Single swaps in a nanobody against DsrE

The target was the bacterial sulfur reduction protein DsrE.

Target sequence: MELTMIICQNVPEVIWNAFRLANMMLEEMDDVSIFLNGPSVKYQDLDSEQFPLNELAKIFTLSEGRLFA

Starting nanobody: QVQLQESGGGLVQAGGSLRLSCTTSGFTSNVYNYSWFRQAPGEEREFVGEISVLKDSTRYADSVKGRFTISRDNAKNTFYLQMNSLKTEDTAVYYCARGKTVRPSDSVEDYDPWGQGTQVTVSS

Backbone model:
Amino acid sequence: MELTMIICQNVPEVIWNAFRLANMMLEEMDDVSIFLNGPSVKYQDLDSEQFPLNELAKIFTLSEGRLFA
Amino acid sequence: QVQLQESGGGLVQAGGSLRLSCTTSGFTSNVYNYSWFRQAPGEEREFVGEISVLKDSTRYADSVKGRFTISRDNAKNTFYLQMNSLKTEDTAVYYCARGKTVRPSDSVEDYDPWGQGTQVTVSS
């Protein structure tokens, strides 16, 4: 199965949940692409211990996820 | 820097039980998956089982399925391997390891870091 996600919002929890879903689908051996649109391209500024966006993005790309901005 | 520490190994009679612990140190997150491997003398490290943090699920090698159970305690940053109905062929050094990716893998090269190992010896 192949999924493309478009993230348009600059809300940490929204990006966090999208990254978690994307990684869960990669674990199921699906193909996943993420397009960061608009303010979400700056997601690294929203990284926190509660919302570990940088670690989720890192393991996403290491797991053959495709991240576009 | 993340480090893994196994404990709970020892000598047990066949048919007995042991619980191994893997404690993580340093900052940890609910991003990575963790696996148990084992290595008997003269053999390669063998996959035993994995816990998927994101899916909150487990999977096991066929040789231990139904006898071994992996669980976690997020409050203590600890993962457990409960081993029941132990057999002499379960004798090995047991290692815990962190997955580099979310993709399921039985291959040692897909894991980093590793713990130092804990010896389990099952006597007849």
């Amino acid at each position: 199965m192949e999924l493309t996600m478009i993230i348009c919002q600059n809300v940490p929890e929204v990006i966090w949940n999208a990254f978690r879903l994307a990684n869960m689908m990669l674990e199921e051996m699906d193909d996943v692409s993420i397009f960061l649109n608009g303010p979400s391209v700056k997601y690294q500024d929203l990284d926190s211990e509660q919302f570990p966006l940088n670690e989720l993005a890192k393991i996403f790309t290491l797991s053959e996820g495709r991240l576009f901005a | 820097q993340v480090q893994l520490q196994e404990s709970g190994g020892g000598l047990v009679q066949a048919g007995g039980s042991l619980r191994l612990s893997c404690t993580t140190s340093g900052f940890t997150s609910n991003v990575y998956n963790y696996s148990w491997f084992r290595q008997a003398p003269g053999e390669e490290r063998e996959f035993v089982g994995e816990i998927s943090v994101l899916k909150d699920s487990t999977r096991y090698a066929d040789s231990v399925k139904g006898r071994f159970t992996i669980s976690r305690d997020n409050a203590k940053n600890t993962f457990y391997l409960q081993m029941n109905s132990l057999k002499t062929e379960d004798t090995a050094v047991y290692y815990c390891a962190r997955g580099k990716t979310v993709r399921p893998s039985d291959s040692v090269e897909d894991y980093d870091p590793w713990g130092q190992g804990t010896q389990v010896t099952v006597s007849s």

All structures and binding effects described here were computed, and experiments would be needed to confirm them.

Step 1 was P104→G in the nanobody's CDR3 (residues are numbered sequentially along each chain). The proline had rested against target E27. The variant scored below the starting design, which remained the template. Glycine made no lasting contact, and two others disappeared: binder K55 with target M24, and binder T101 with target L62. Proline restricts the backbone while glycine frees it, so the loop may have become too mobile.

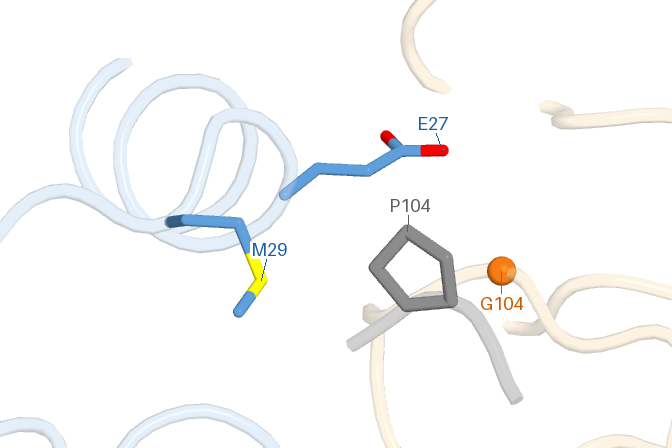
P104→G near target E27 and M29, with the old side chain in gray, the new residue in orange and target residues in blue. Only one of the repeated predictions is pictured each time, with dashes for its possible hydrogen bonds; the text goes by what most predictions agree on, which may be fewer bonds.

Step 2 was L54→Y in CDR2, where leucine had touched target R20, N23 and M24. The modelled interface improved, and this variant became the template. Tyrosine kept those contacts, reached target L56 and formed a hydrogen bond to target N23. The backbone of binder N30 also gained a hydrogen bond to target R20. A long aromatic side chain with a polar tip probably suited this patch of mixed polar and nonpolar groups.

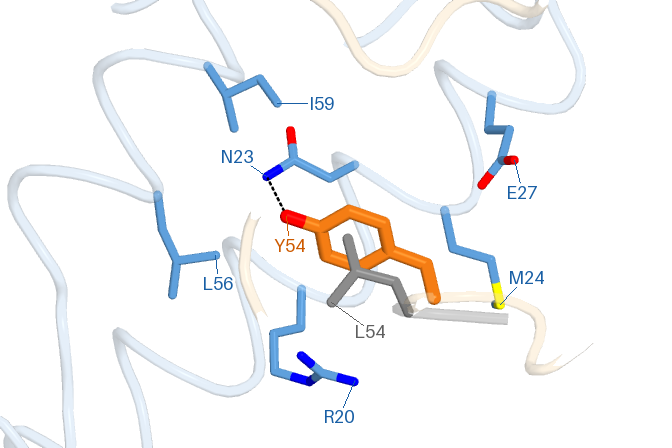
L54→Y among target R20, N23, M24 and L56.

Step 3 made the swap V102→N in CDR3. Valine had nestled among target N23, L26, E27 and I59, with a backbone hydrogen bond to target S63. The variant was predicted to bind far more weakly and was dropped. It could not be placed reliably on the target, so its contacts were unknown. A plausible cause was the cost of burying a polar amide beside the target's leucine and isoleucine.

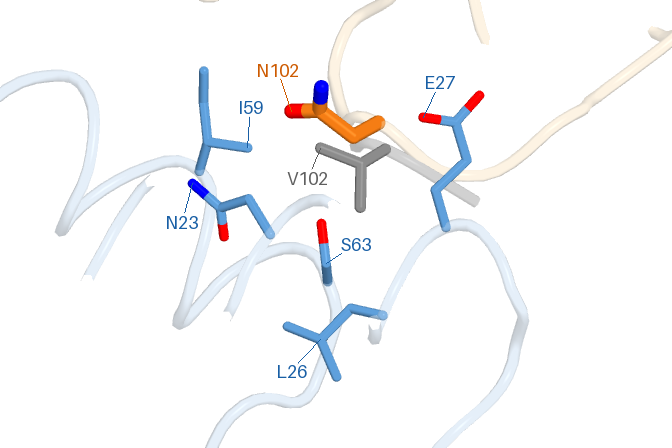
V102→N with target N23, L26, E27, I59 and S63.

Step 4 tried P104→G on the template carrying Y54, where the proline still lay against target E27. The swap was expected to reduce affinity and was not kept. Glycine again found no stable partner. Binder V102 gained contact with target S63, but the hydrogen bonds from binder N30 to target R20 and from binder N33 to target E27 were lost. Seeing this outcome in both backgrounds supported the idea that extra flexibility here was costly.

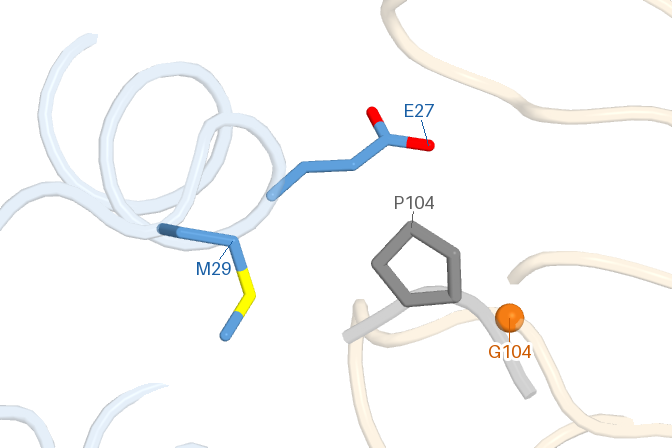
P104→G in the Y54 template, beside target E27 and M29.

Step 5 was R103→Y in CDR3. Arginine had formed a salt bridge with target E64, hydrogen-bonded to the backbone of target L26, D30 and S63, and leaned on target L26 and M29. The variant scored far below the template, so arginine stayed. No dependable binding arrangement emerged for the tyrosine version. Tyrosine lacks the positive charge and the multiple hydrogen-bond donors of arginine, and it probably could not satisfy this cluster of acceptors.

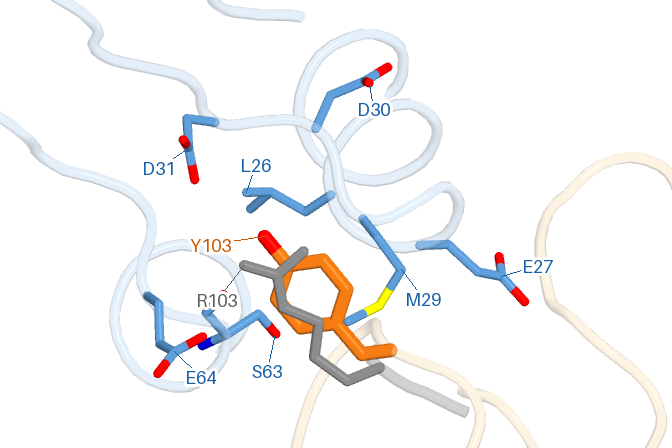
R103→Y, with the variant overlaid on the earlier design's pose, near target L26, M29, D30, S63 and E64.

Step 6 moved to CDR1 with V31→F. In the template, this valine contacted target P52, E55 and L56. The modelled interface deteriorated sharply, and the swap was discarded. Phenylalanine retained target P52 and L56 but not E55, while binder N30 and Y54 both lost their contacts with target R20. The ring may have been too bulky for the site, shifting nearby parts of the binder.

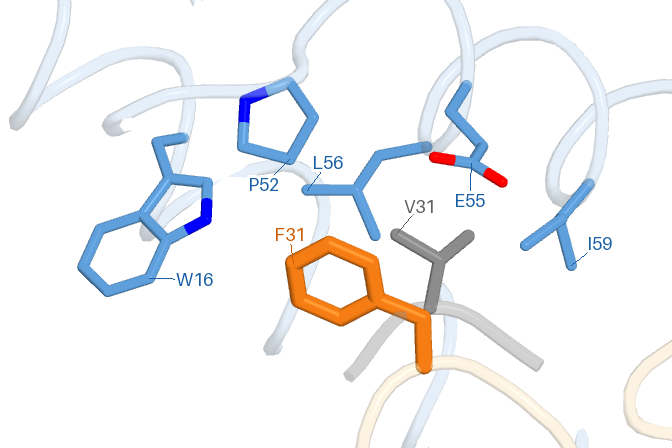
V31→F with target P52, E55 and L56.

Step 7 was Y54→I. The tyrosine had spanned target R20, N23, M24 and L56 and hydrogen-bonded to N23. This swap was predicted to weaken binding, and the template kept Y54. Isoleucine reached only target M24, and the bond between the binder's N30 backbone and target R20 vanished. Both aliphatic residues had now scored below tyrosine, suggesting that the site favored its reach, its hydroxyl or both.

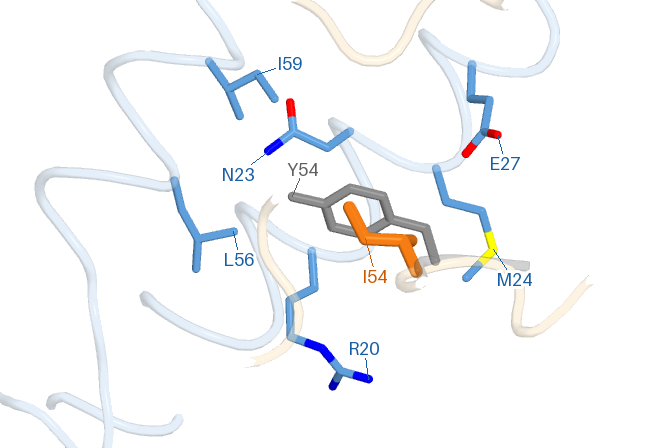
Y54→I among target R20, N23, M24 and L56.

Step 8 introduced V102→W, replacing the valine that sat against target N23, L26, E27 and I59. The variant scored below the template and was set aside. Tryptophan touched a wider surface, covering target A22, N23, L26, L56, I59, F60 and S63, and kept the backbone bond to S63. However, it no longer met target E27, binder N30 lost its bond to target R20, and binder V31 came away from target P52. Making room for the large ring probably cost more in CDR1 than the added contacts returned.

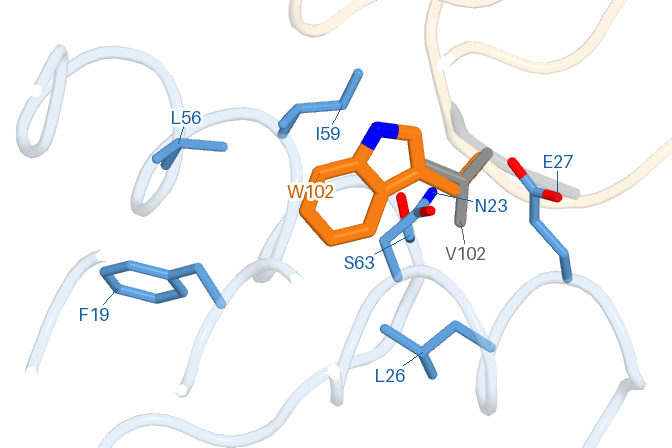
V102→W with target N23, L26, L56, I59 and S63.

Step 9 was N30→D in CDR1, at the residue whose backbone hydrogen-bonded to target R20. Predicted binding was essentially unchanged, and the template retained asparagine. Aspartate made the same backbone bond, and its negative charge produced no salt bridge with the arginine. The interaction ran through the main chain, which likely explained why these similarly sized side chains were interchangeable.

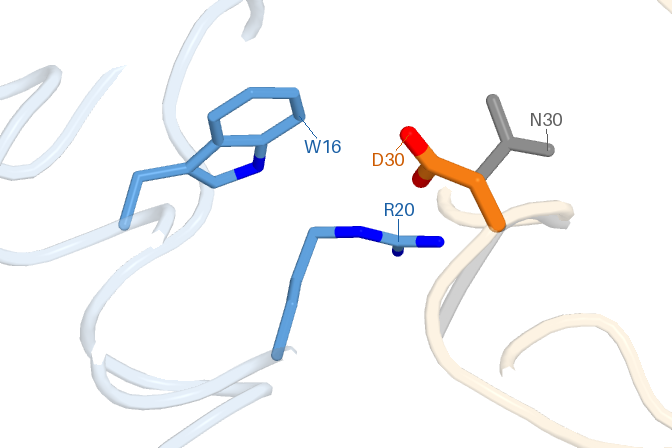
N30→D near target W16 and R20.

Step 10 tested V102→Y, at the valine surrounded by target N23, L26, E27 and I59. A large loss of affinity was predicted, so the template stood. Tyrosine touched target N23, E27, I59 and S63 and preserved the backbone bond, but missed target L26. Binder Y54 lost both its hydrogen bond to target N23 and its contact with target L56, and binder N30 let go of target R20. The new ring seemed to disrupt the very interactions gained in step 2.

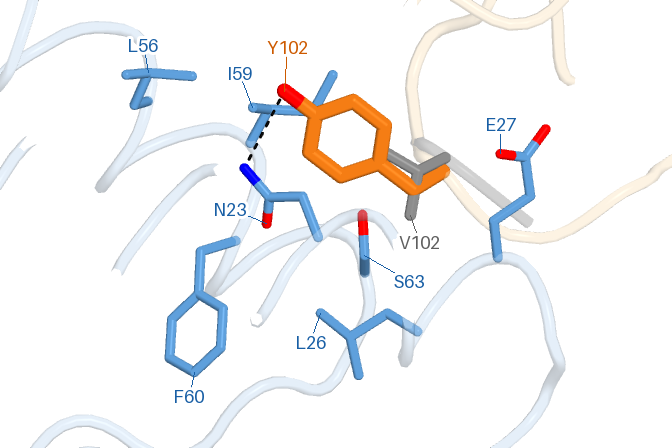
V102→Y with target N23, L26, E27, I59 and S63.

Step 11 was Y32→G in CDR1. This tyrosine had hydrogen-bonded to target E55 and lain against target I59. The variant was predicted to bind much more weakly and was not carried forward. Glycine held no consistent contact, binder V31 parted from target P52 and E55, and binder N30 lost its bond to target R20. Removing the ring probably both took away a direct anchor and loosened the surrounding loop.

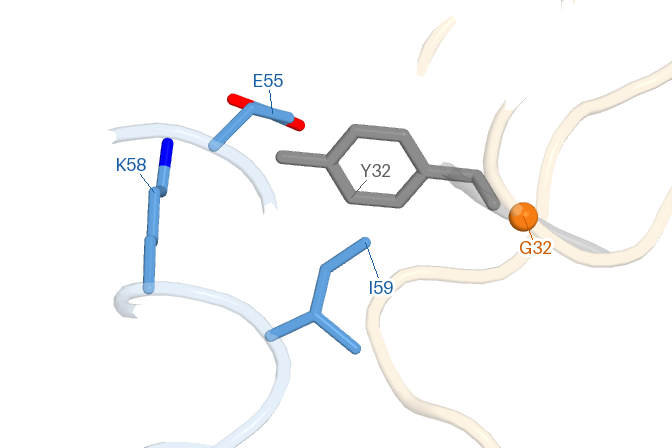
Y32→G facing target E55, K58 and I59.

Step 12 was P104→A, replacing the CDR3 proline that touched target E27. The swap was expected to enhance affinity, and the template now carried A104 along with Y54. The contacts did not explain the gain: alanine had no persistent partner on the target, and binder V102 lost its contact with target N23. One possibility was that alanine relaxed a constraint imposed by proline without making the loop as flexible as glycine had.

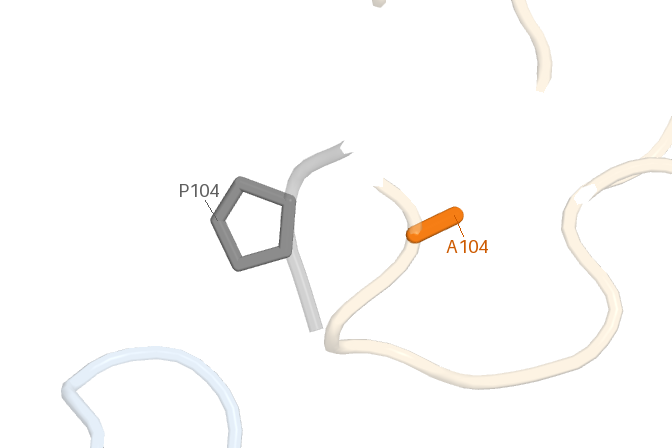
P104→A, with the old binder overlaid on the new pose and no target residue close enough to be drawn.

Step 13 made the swap S52→Q in CDR2, where serine had hydrogen-bonded to target E27. The modelled interface deteriorated greatly, and serine was retained. Glutamine only grazed target E27, and binder N33 lost its own bond to that residue. The backbone bond from binder V53 to target R20 also went, although binder V102 regained target N23 and binder E50 no longer sat near the like charge of target E27. The longer side chain probably could not fit the close hydrogen-bond geometry around this glutamate.

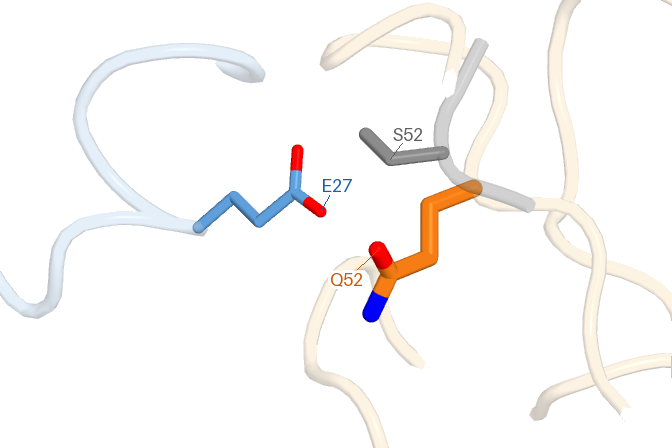
S52→Q beside target E27.

Step 14 was V102→T. In the current template, valine contacted target L26, E27 and I59 and made its backbone bond to target S63. Binding was predicted to weaken, so valine stayed. Threonine kept that bond, added another to S63 and touched target N23, but lost target L26. Next door, binder R103 lost its side-on contact with target L26 and its bond to the backbone of target D30. Because threonine has nearly the shape of valine, the result suggested that a methyl group was worth more here than a hydroxyl.

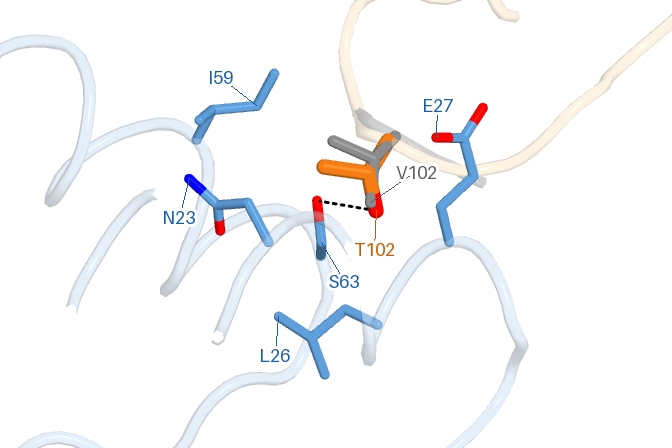
V102→T with target N23, L26, E27, I59 and S63.

Step 15 tried F27→W in CDR1, where phenylalanine had rested on target E49. The variant scored about level with the template and was not adopted. Tryptophan maintained that contact and extended to target P52. This loop region of the target appeared to accept either aromatic ring, with little to gain from the larger one.

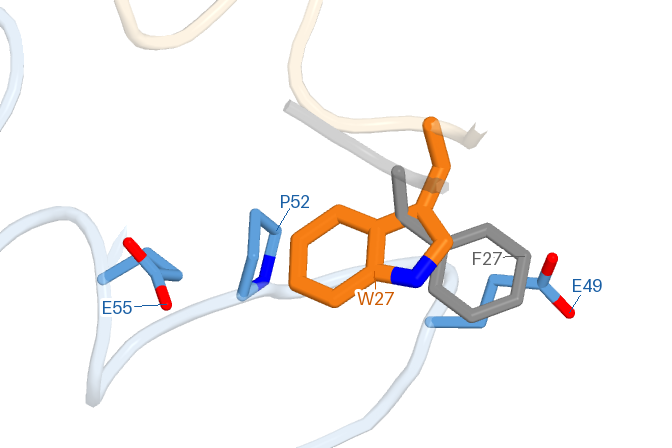
F27→W near target E49, P52 and E55.

Step 16 applied Y32→G to the template carrying A104, in which the tyrosine still bonded to target E55 and touched target I59. The variant scored far below the template and was rejected. Glycine only brushed target I59, and the backbones of binder N30 and V53 both lost their bonds to target R20. A new salt bridge from binder R98 to target E55 and renewed contact between binder V102 and target N23 apparently could not make up for the missing tyrosine.

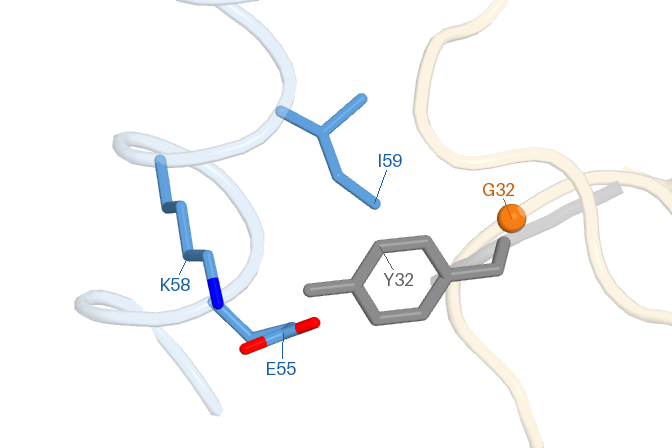
Y32→G in the A104 template, facing target E55, K58 and I59.

The best design overall was the template from step 12, which carried L54→Y and P104→A. It was predicted to bind far more tightly than the starting nanobody, and its interface was modelled with confidence.

Final nanobody: QVQLQESGGGLVQAGGSLRLSCTTSGFTSNVYNYSWFRQAPGEEREFVGEISVYKDSTRYADSVKGRFTISRDNAKNTFYLQMNSLKTEDTAVYYCARGKTVRASDSVEDYDPWGQGTQVTVSS

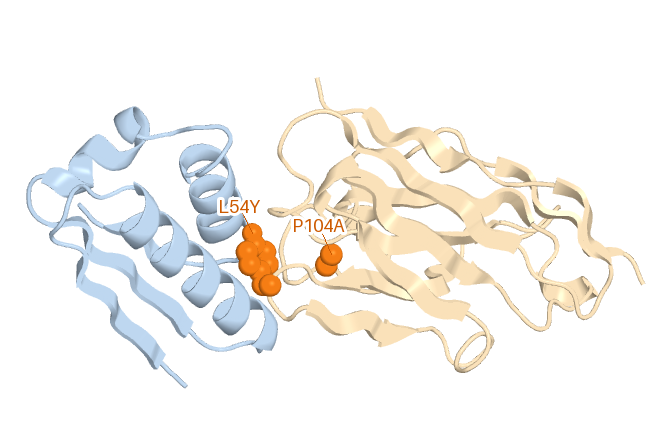
The whole final complex, with the target in pale blue, the binder in pale orange and the side chains changed by L54→Y and P104→A as orange spheres.

Taken together, the predictions favored a binder that gripped the target's helices with all three CDRs. On the binder, they favored tyrosine at 54 to span target R20, N23, M24 and L56, tyrosine at 32 for target E55 and I59, and arginine at 103 for target E64 and the nearby backbone. Compact, nonpolar valine was preferred at binder positions 31 and 102, and a short serine at 52, which joined binder N33 in bonding to target E27. Alanine scored best at binder position 104 despite making no steady contact, while positions 27 and 30 tolerated the conservative swaps tried.

The predictions disfavored glycine at binder positions 32 and 104, aromatic bulk at 31 and 102, polar side chains at 102, aliphatic ones at 54, glutamine at 52 and tyrosine at 103. Extra contacts at one position did not guarantee a better design. Many disfavored swaps also disturbed the binder's hydrogen bonds to target R20 or E27, so a swap was best judged by its modelled effect on the whole interface.